Designing a minibinder for 5-carboxymethyl-2-hydroxymuconate isomerase

This site on the 5-carboxymethyl-2-hydroxymuconate isomerase from Holophagaceae poses a problem of mixed chemistry. Its largely helical surface sets acidic and basic side chains beside nonpolar ones, with a loop at the edge. A binder has to cover the greasy parts while leaving the charges with partners or water.

The target sequence: MPHTTLEYTPTIAEQPDFQAFWEQLHRFLSEDCPFHLKDIKSRAYRCDEFRMAGGARDLAFVHLTILVLEGRDEATLTKVGQGALDLLKAHFARSLETLQADLTVEVRGMRKDCYFKATSVKAP

The starting binder, 67 residues long: QYAPYGGRTYADLSPRQQRRYRRALQRLRAEARARGGLYGRLVLEALRQQEQQMQRELRQARRRRHH

Co-folded model of the target and the binder:
């Protein structure tokens, strides 16, 4: 853990380079935040079925959820959210400036005793 | 209207939208430089990738004008 999930509408103005985005996000989380690179897992879902507001054209969203184990202090959670949002702003600036677009980050905690993991025997 | 997207190119933007986009990149660069550190460098790298994409799209638009 962390697990990151990016949900986005097909109406965004970019052709996203998710590998470039995740490379930067994972470095931020592991080198500037207290997470371990080997534990970070990211995925993206294109929301082919979506609605924003009254259904107007040229609306878009990108929502990033970062799920972490509880017990991090508020300063750490704020840093994670703000840094991830600034990376989103860089990668989706065209949508922000040329569409009616919302970029959002949600940092969520989960209980340590509700997270279960098995790893291959040859993992580092 | 609701068809799947392959993203718009920079050349498809209106002049006003192009200007707003360029100003946004400049603003984000200034913010990243002010923050410094690894965090600032990562945001600047992302913005360089966006600039490179914009330049590719401008080159592609020039080639289309000759067709």
């Amino acid at each position: 853990m962390p697990h990151t999930t990016l949900e986005y509408t097909p109406t965004i103005a970019e052709q996203p380079d998710f590998q470039a985005f995740w490379e930067q996000l994972h470095r931020f989380l592991s080198e500037d935040c207290p997470f371990h690179l080997k534990d970070i897992k990211s995925r993206a879902y294109r929301c082919d079925e979506f609605r924003m507001a009254g259904g107007a054209r040229d609306l878009a969203f990108v929502h990033l959820t970062i799920l972490v184990l509880e017990g991090r202090d508020e300063a750490t959670l704020t840093k994670v959210g703000q840094g991830a949002l600034d990376l989103l702003k860089a990668h989706f600036a065209r949508s922000l400036e040329t569409l009616q677009a919302d970029l959002t980050v949600e940092v969520r905690g989960m209980r340590k005793d509700c997270y279960f993991k098995a790893t291959s025997v040859k993992a580092p | 209207q609701y068809a799947p997207y392959g993203g718009r190119t920079y050349a498809d933007l209106s002049p006003r939208q192009q200007r707003r986009y360029r100003r946004a990149l400049q603003r984000l660069r200034a913010e990243a430089r002010a923050r410094g550190g690894l965090y600032g460098r990562l945001v600047l790298e992302a913005l360089r990738q966006q600039e490179q994409q914009m330049q590719r799209e401008l080159r592609q638009a020039r080639r289309r004008r000759h067709h």

All structures and binding changes here are computed by a model, not measured. Each variant is made from the current lead and compared with it, beginning with the starting binder, which meets the target through an N-terminal loop and two helices. Every swap is in the binder.

Q: What happens with R35A and E57M?

A: The variant is a far poorer predicted binder. In the lead, binder R35 in the first helix forms a salt bridge with target D86, and binder E57 in the second forms one with target R94. Alanine and methionine cannot pair with charges, and the variant has no reliable modelled pose. Losing the bridges is a plausible cause, though their shares cannot be separated.

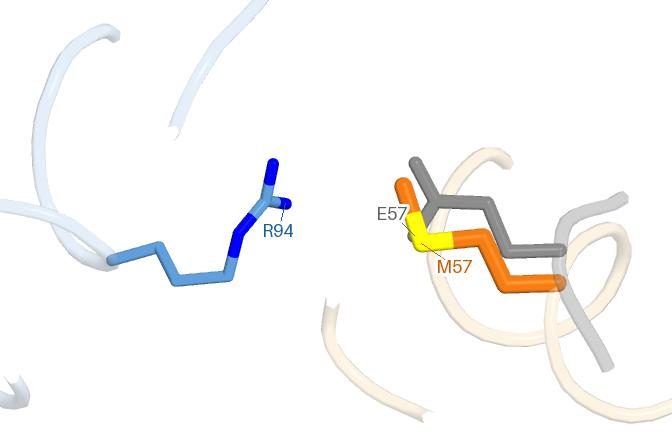
E57M near target R94, with the old side chain in gray, the new one in orange and target residues in blue. These views use one predicted model apiece and draw its polar contacts as dashes; some don't hold up in repeat predictions, and the text doesn't count them.

Q: How do R20L and L42Y fare?

A: Predicted affinity decreases. Binder R20, in the first helix, hydrogen bonds to the backbone of target E97, whereas leucine only grazes that residue. In the second helix, Y42 keeps leucine's contacts with target R27 and F28 and adds a hydrogen bond to target E31. Binder R35 and Y39 reach target Q82, but binder L38 leaves target E31. The lost hydrogen bond or the bulkier ring may outweigh the gains.

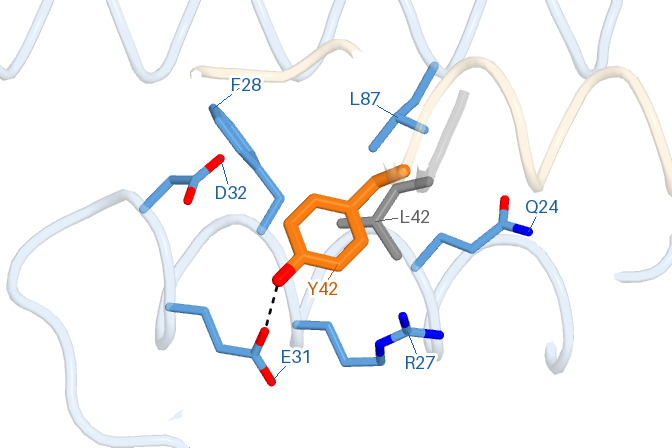
L42Y among target Q24, R27, F28, E31, D32 and L87.

Q: What about A24H with L38Y?

A: This pair is expected to reduce affinity. Binder A24 rests against target E97, and histidine extends that contact to target A93 and L96. At position 38, in the second helix, tyrosine adds a hydrogen bond to target E31 and contact with target D32. The backbone of binder L42 gains a hydrogen bond to target Q24, while binder Q17 loses target T98. Larger side chains may shift the helices, but the contacts give no clear explanation.

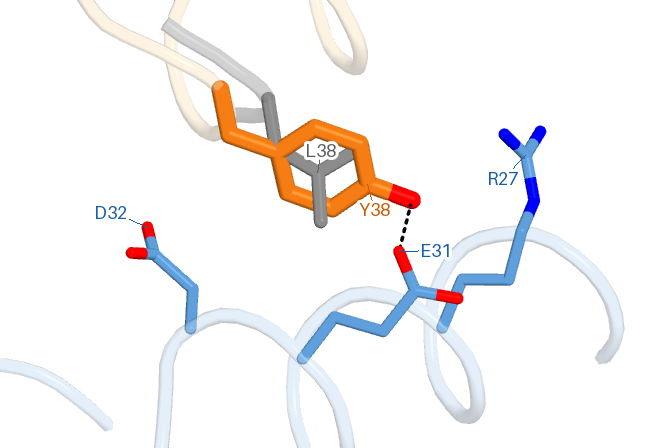
L38Y beside target R27, E31 and D32.

Q: Where do Y5I and E57I take the design?

A: The result is far inferior by the score. Binder Y5, in the loop, only brushes target P10, while isoleucine lies against target R46, as binder Y2 now does too. I57 gives up the salt bridge to target R94 and finds no lasting contact. Both variants that remove E57 do very badly, which suggests that its charge matters, although each carries another swap.

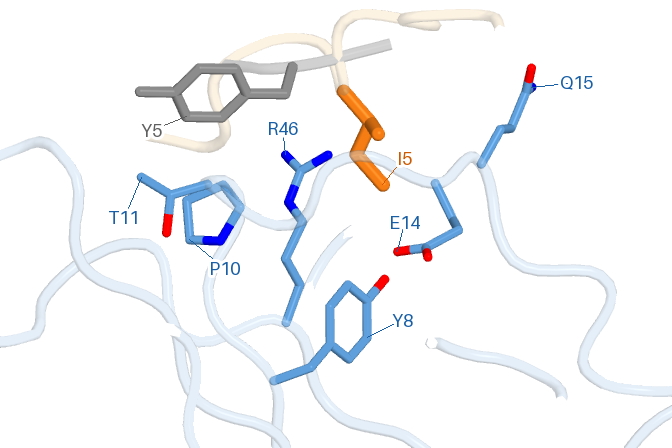
Y5I with target P10, R46 and neighboring residues.

Q: What does R8I do alone?

A: Predicted affinity is essentially unchanged, so the lead stays. This binder loop position hydrogen bonds through its backbone to target R94 and to the backbone of target A13. Isoleucine preserves both bonds, which probably explains why the arginine side chain is dispensable.

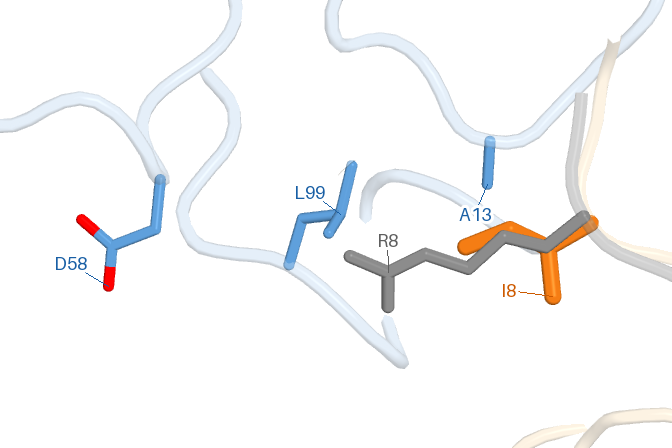
R8I near target A13, D58 and L99.

Q: What comes of Y10D and Q49S?

A: Together they are expected to hurt a great deal. Binder Y10, in the loop, has only slight contact with target R94, and aspartate forms a salt bridge to it. Binder Q49, in the second helix, skims target A20, Q24 and H91, while the shorter serine holds no stable contact. The contacts do not account for so large a drop, but they show that adding a salt bridge is no guarantee of progress.

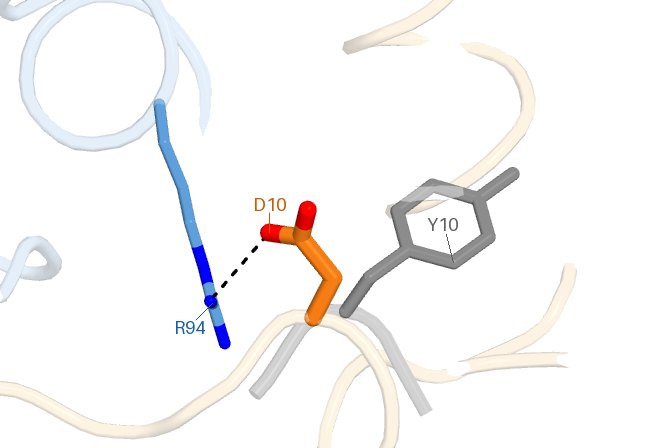
Y10D next to target R94.

Q: How does Q17K compare?

A: It is expected to enhance affinity and becomes the current lead. Binder Q17, in the first helix, lies against target T98. Lysine keeps that contact and adds a hydrogen bond to the T98 backbone. Its long, flexible chain probably lets the charged amine reach a carbonyl oxygen at the end of the target helix.

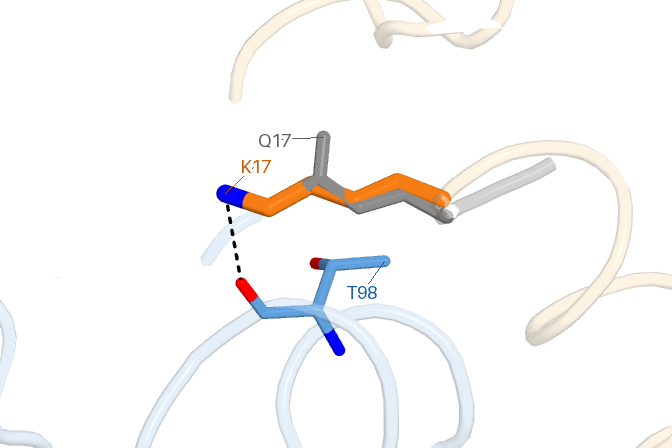
Q17K beside target T98.

Q: What is the effect of L42I and V43I?

A: The variant is a better predicted binder, and both swaps join K17 in the lead. The partners of these second-helix positions stay the same: target Q24, R27 and F28 for residue 42, and target D86 and L87 for residue 43. A salt bridge between binder E31 and target K89 is lost. Isoleucine branches closer to the backbone than leucine and is larger than valine, so a snugger fit is plausible, though this variant cannot apportion the credit.

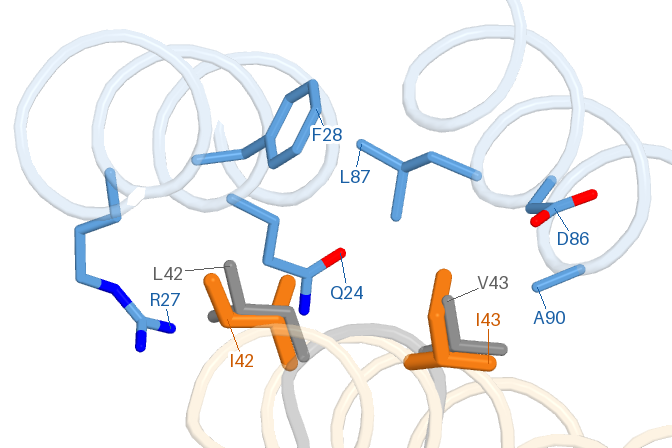
L42I and V43I against target Q24, R27, F28, D86, L87 and A90.

Q: And G7N with I42L?

A: Predicted affinity falls. Neither glycine nor asparagine at binder loop position 7 keeps a regular hold on the target. Leucine at 42 touches target Q24, R27 and F28 just as isoleucine does, and binder L38 gains contact with target D32. These contacts leave the decline unexplained.

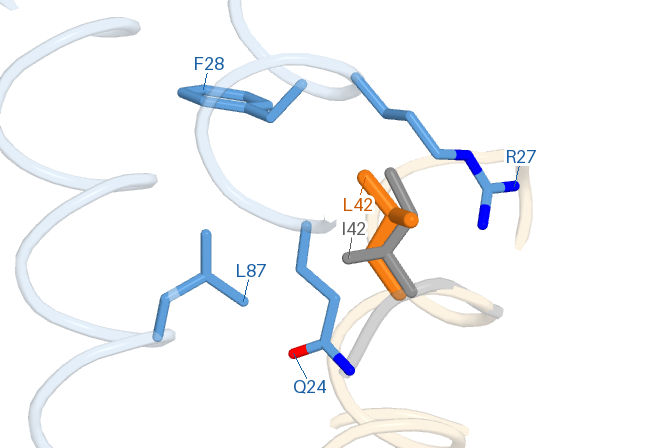
I42L facing target Q24, R27, F28 and L87.

Q: How does G7N behave alongside Y2R?

A: The variant is about level by the score and is not kept. Binder Y2 lies against target P10, and arginine lets go of it, but binder Y5 takes up contact there, perhaps compensating. N7 again has no consistent partner. This end of the loop seems tolerant.

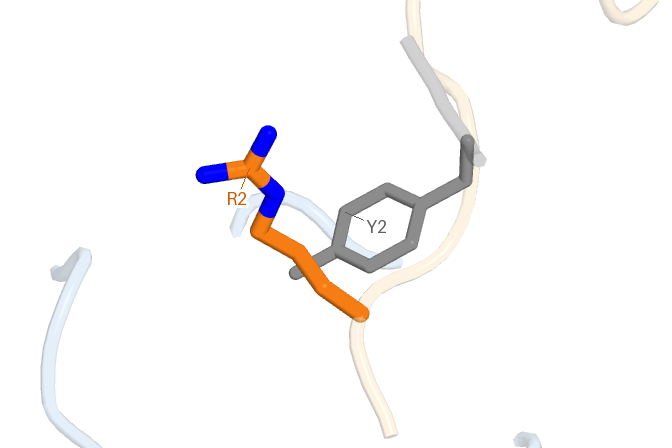
Y2R, with the old binder laid onto the new pose and no target residue close enough to draw.

Q: What does I42L do by itself?

A: It is expected to hurt. Both isomers touch target Q24, R27 and F28, so the difference presumably lies in shape, with isoleucine's branching fitting this patch more closely. This isolates a predicted preference for I42 and could account for the result of G7N with I42L. The contribution of V43I remains unknown.

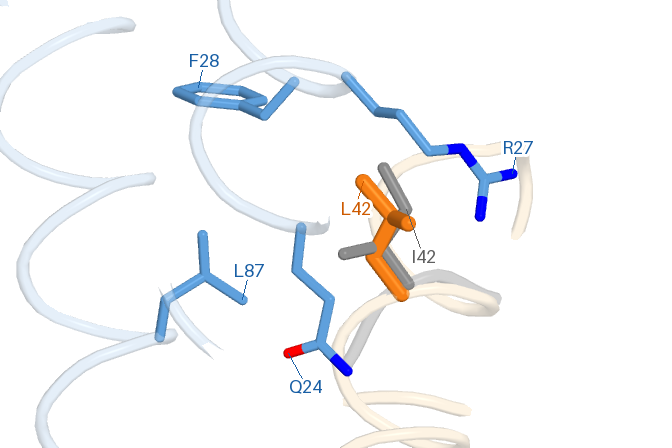
The single swap I42L with target Q24, R27, F28 and L87.

Q: What follows from G6Y and Y21R?

A: Predicted affinity drops sharply. In the lead, binder G6 makes a backbone-to-backbone hydrogen bond with target P10, and binder Y21 in the first helix lies on target A93 and R94. The model cannot place the variant with confidence, so its contacts are unknown. Tyrosine may restrict a loop shape that glycine allows, or arginine may be repelled by target R94.

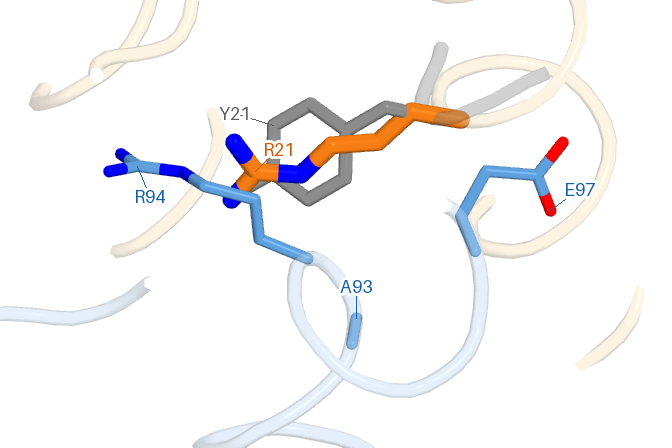
Y21R near target A93, R94 and E97.

Q: What happens when R8I is paired with Y39L?

A: The pair is superior by the score, and both swaps enter the lead. By now binder R8 only grazes target A13 and R94, whereas I8 makes backbone hydrogen bonds to both and nestles against A13. In the second helix, leucine at 39 keeps contact with target F28 and G83, giving up tyrosine's contact with target D86 and its hydrogen bonds to the backbone of target G83 and L87.

Elsewhere, binder G6 gains a backbone hydrogen bond to target Q15 and binder L38 reaches target D32, while binder Q50 loses target H91. A compact nonpolar side chain may sit more easily by target F28. However, R8I alone was neutral only in an earlier lead, so neither swap can claim the gain.

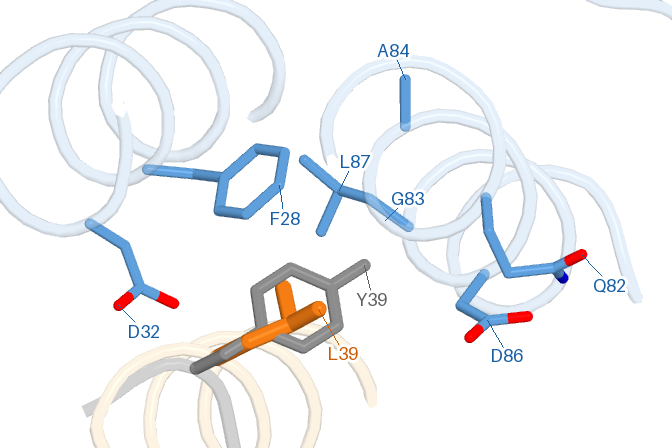
Y39L among target F28, G83, D86, L87 and their neighbors.

Q: How do K17A and I43K turn out?

A: They are expected to reduce affinity greatly. Alanine at binder position 17 loses the hydrogen bond to the backbone of target T98 and scarcely reaches that residue. Lysine at 43 touches target D86, as isoleucine does, but forms no salt bridge, and binder L39 picks up target L87. The loss at 17 fits the earlier benefit of Q17K, and an unpaired charge at 43 may add to the cost.

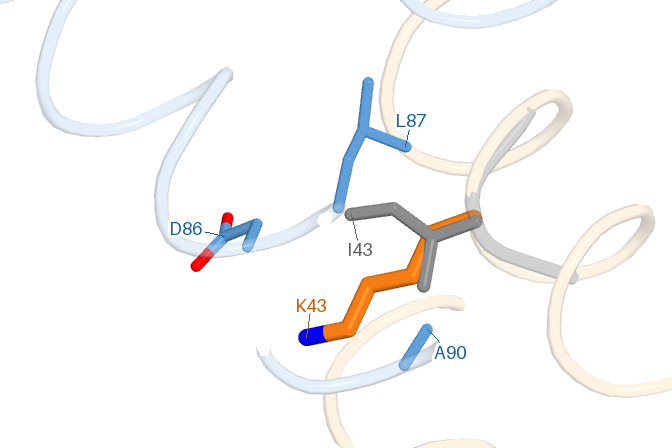
I43K beside target D86, L87 and A90.

Q: What about L39A and I43L?

A: This is a poorer predicted binder. Alanine at binder position 39 still touches target F28 but no longer G83. Leucine at 43 keeps target D86 and adds L87, and binder Y5 gains target P10. Alanine may leave a gap, or leucine may fit less well at 43.

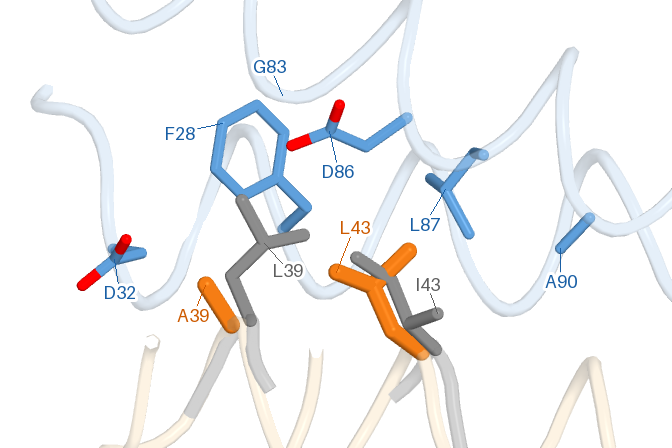
L39A and I43L with target F28, D32, G83, D86, L87 and A90.

Q: What does G7V change?

A: Predicted affinity holds roughly steady, and the swap is not adopted. Binder G7 brushes the target loop from I12 to Q15, and valine settles against Q15. Meanwhile, backbone hydrogen bonds from binder G6 to target Q15 and from binder I8 to target A13 disappear, perhaps cancelling the new packing.

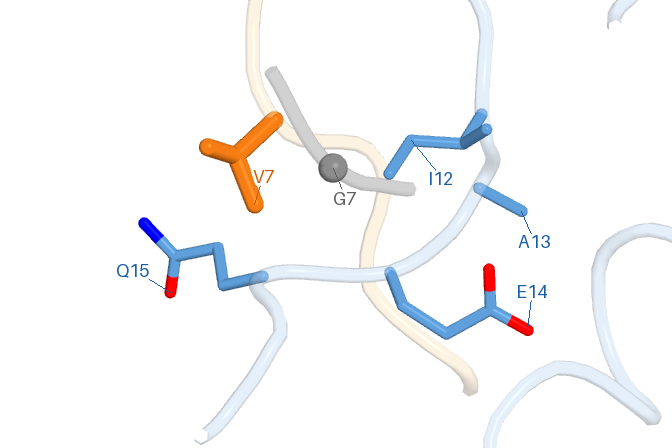
G7V along target I12, A13, E14 and Q15.

The best design overall carries R8I, Q17K, Y39L, L42I and V43I. It is far superior to the start by the score, and its interface is modelled with confidence.

Its sequence: QYAPYGGITYADLSPRKQRRYRRALQRLRAEARARGGLLGRIILEALRQQEQQMQRELRQARRRRHH

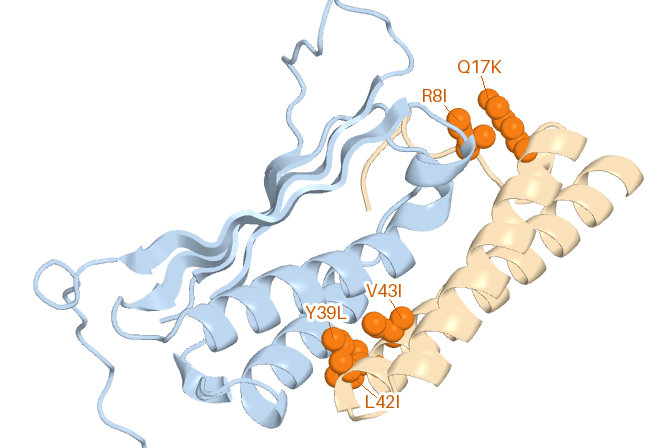
The final complex, with the target in pale blue, the binder in pale orange and side chains that differ from the start as orange spheres.

For this target, the predictions favor medium-sized aliphatic side chains on the binder's second helix: L39 against target F28 and G83, I42 against target Q24, R27 and F28, and I43 against target D86. On the first helix they favor lysine at 17, reaching the backbone of target T98. The single-swap evidence supports K17 and I42, while the other preferences rest on pairs.

The predictions also favor keeping the binder's salt bridges from R35 to target D86 and from E57 to target R94, along with R20 at the backbone of target E97 and Y21 on target A93 and R94. The binder loop holds on largely through its backbone, with glycine at 6 and isoleucine at 8, and tolerates some change at 2 and 7.

Variants that strip those polar partners, add bulk at binder positions 6, 24, 38 or 42, shrink 39 to alanine, or put a positive charge at 21 or 43 are all poorer predicted binders, as is the pairing of Y10D with Q49S. Side chains that fit closely and preserve the existing bonds appear a better choice than ones that merely touch more of the target.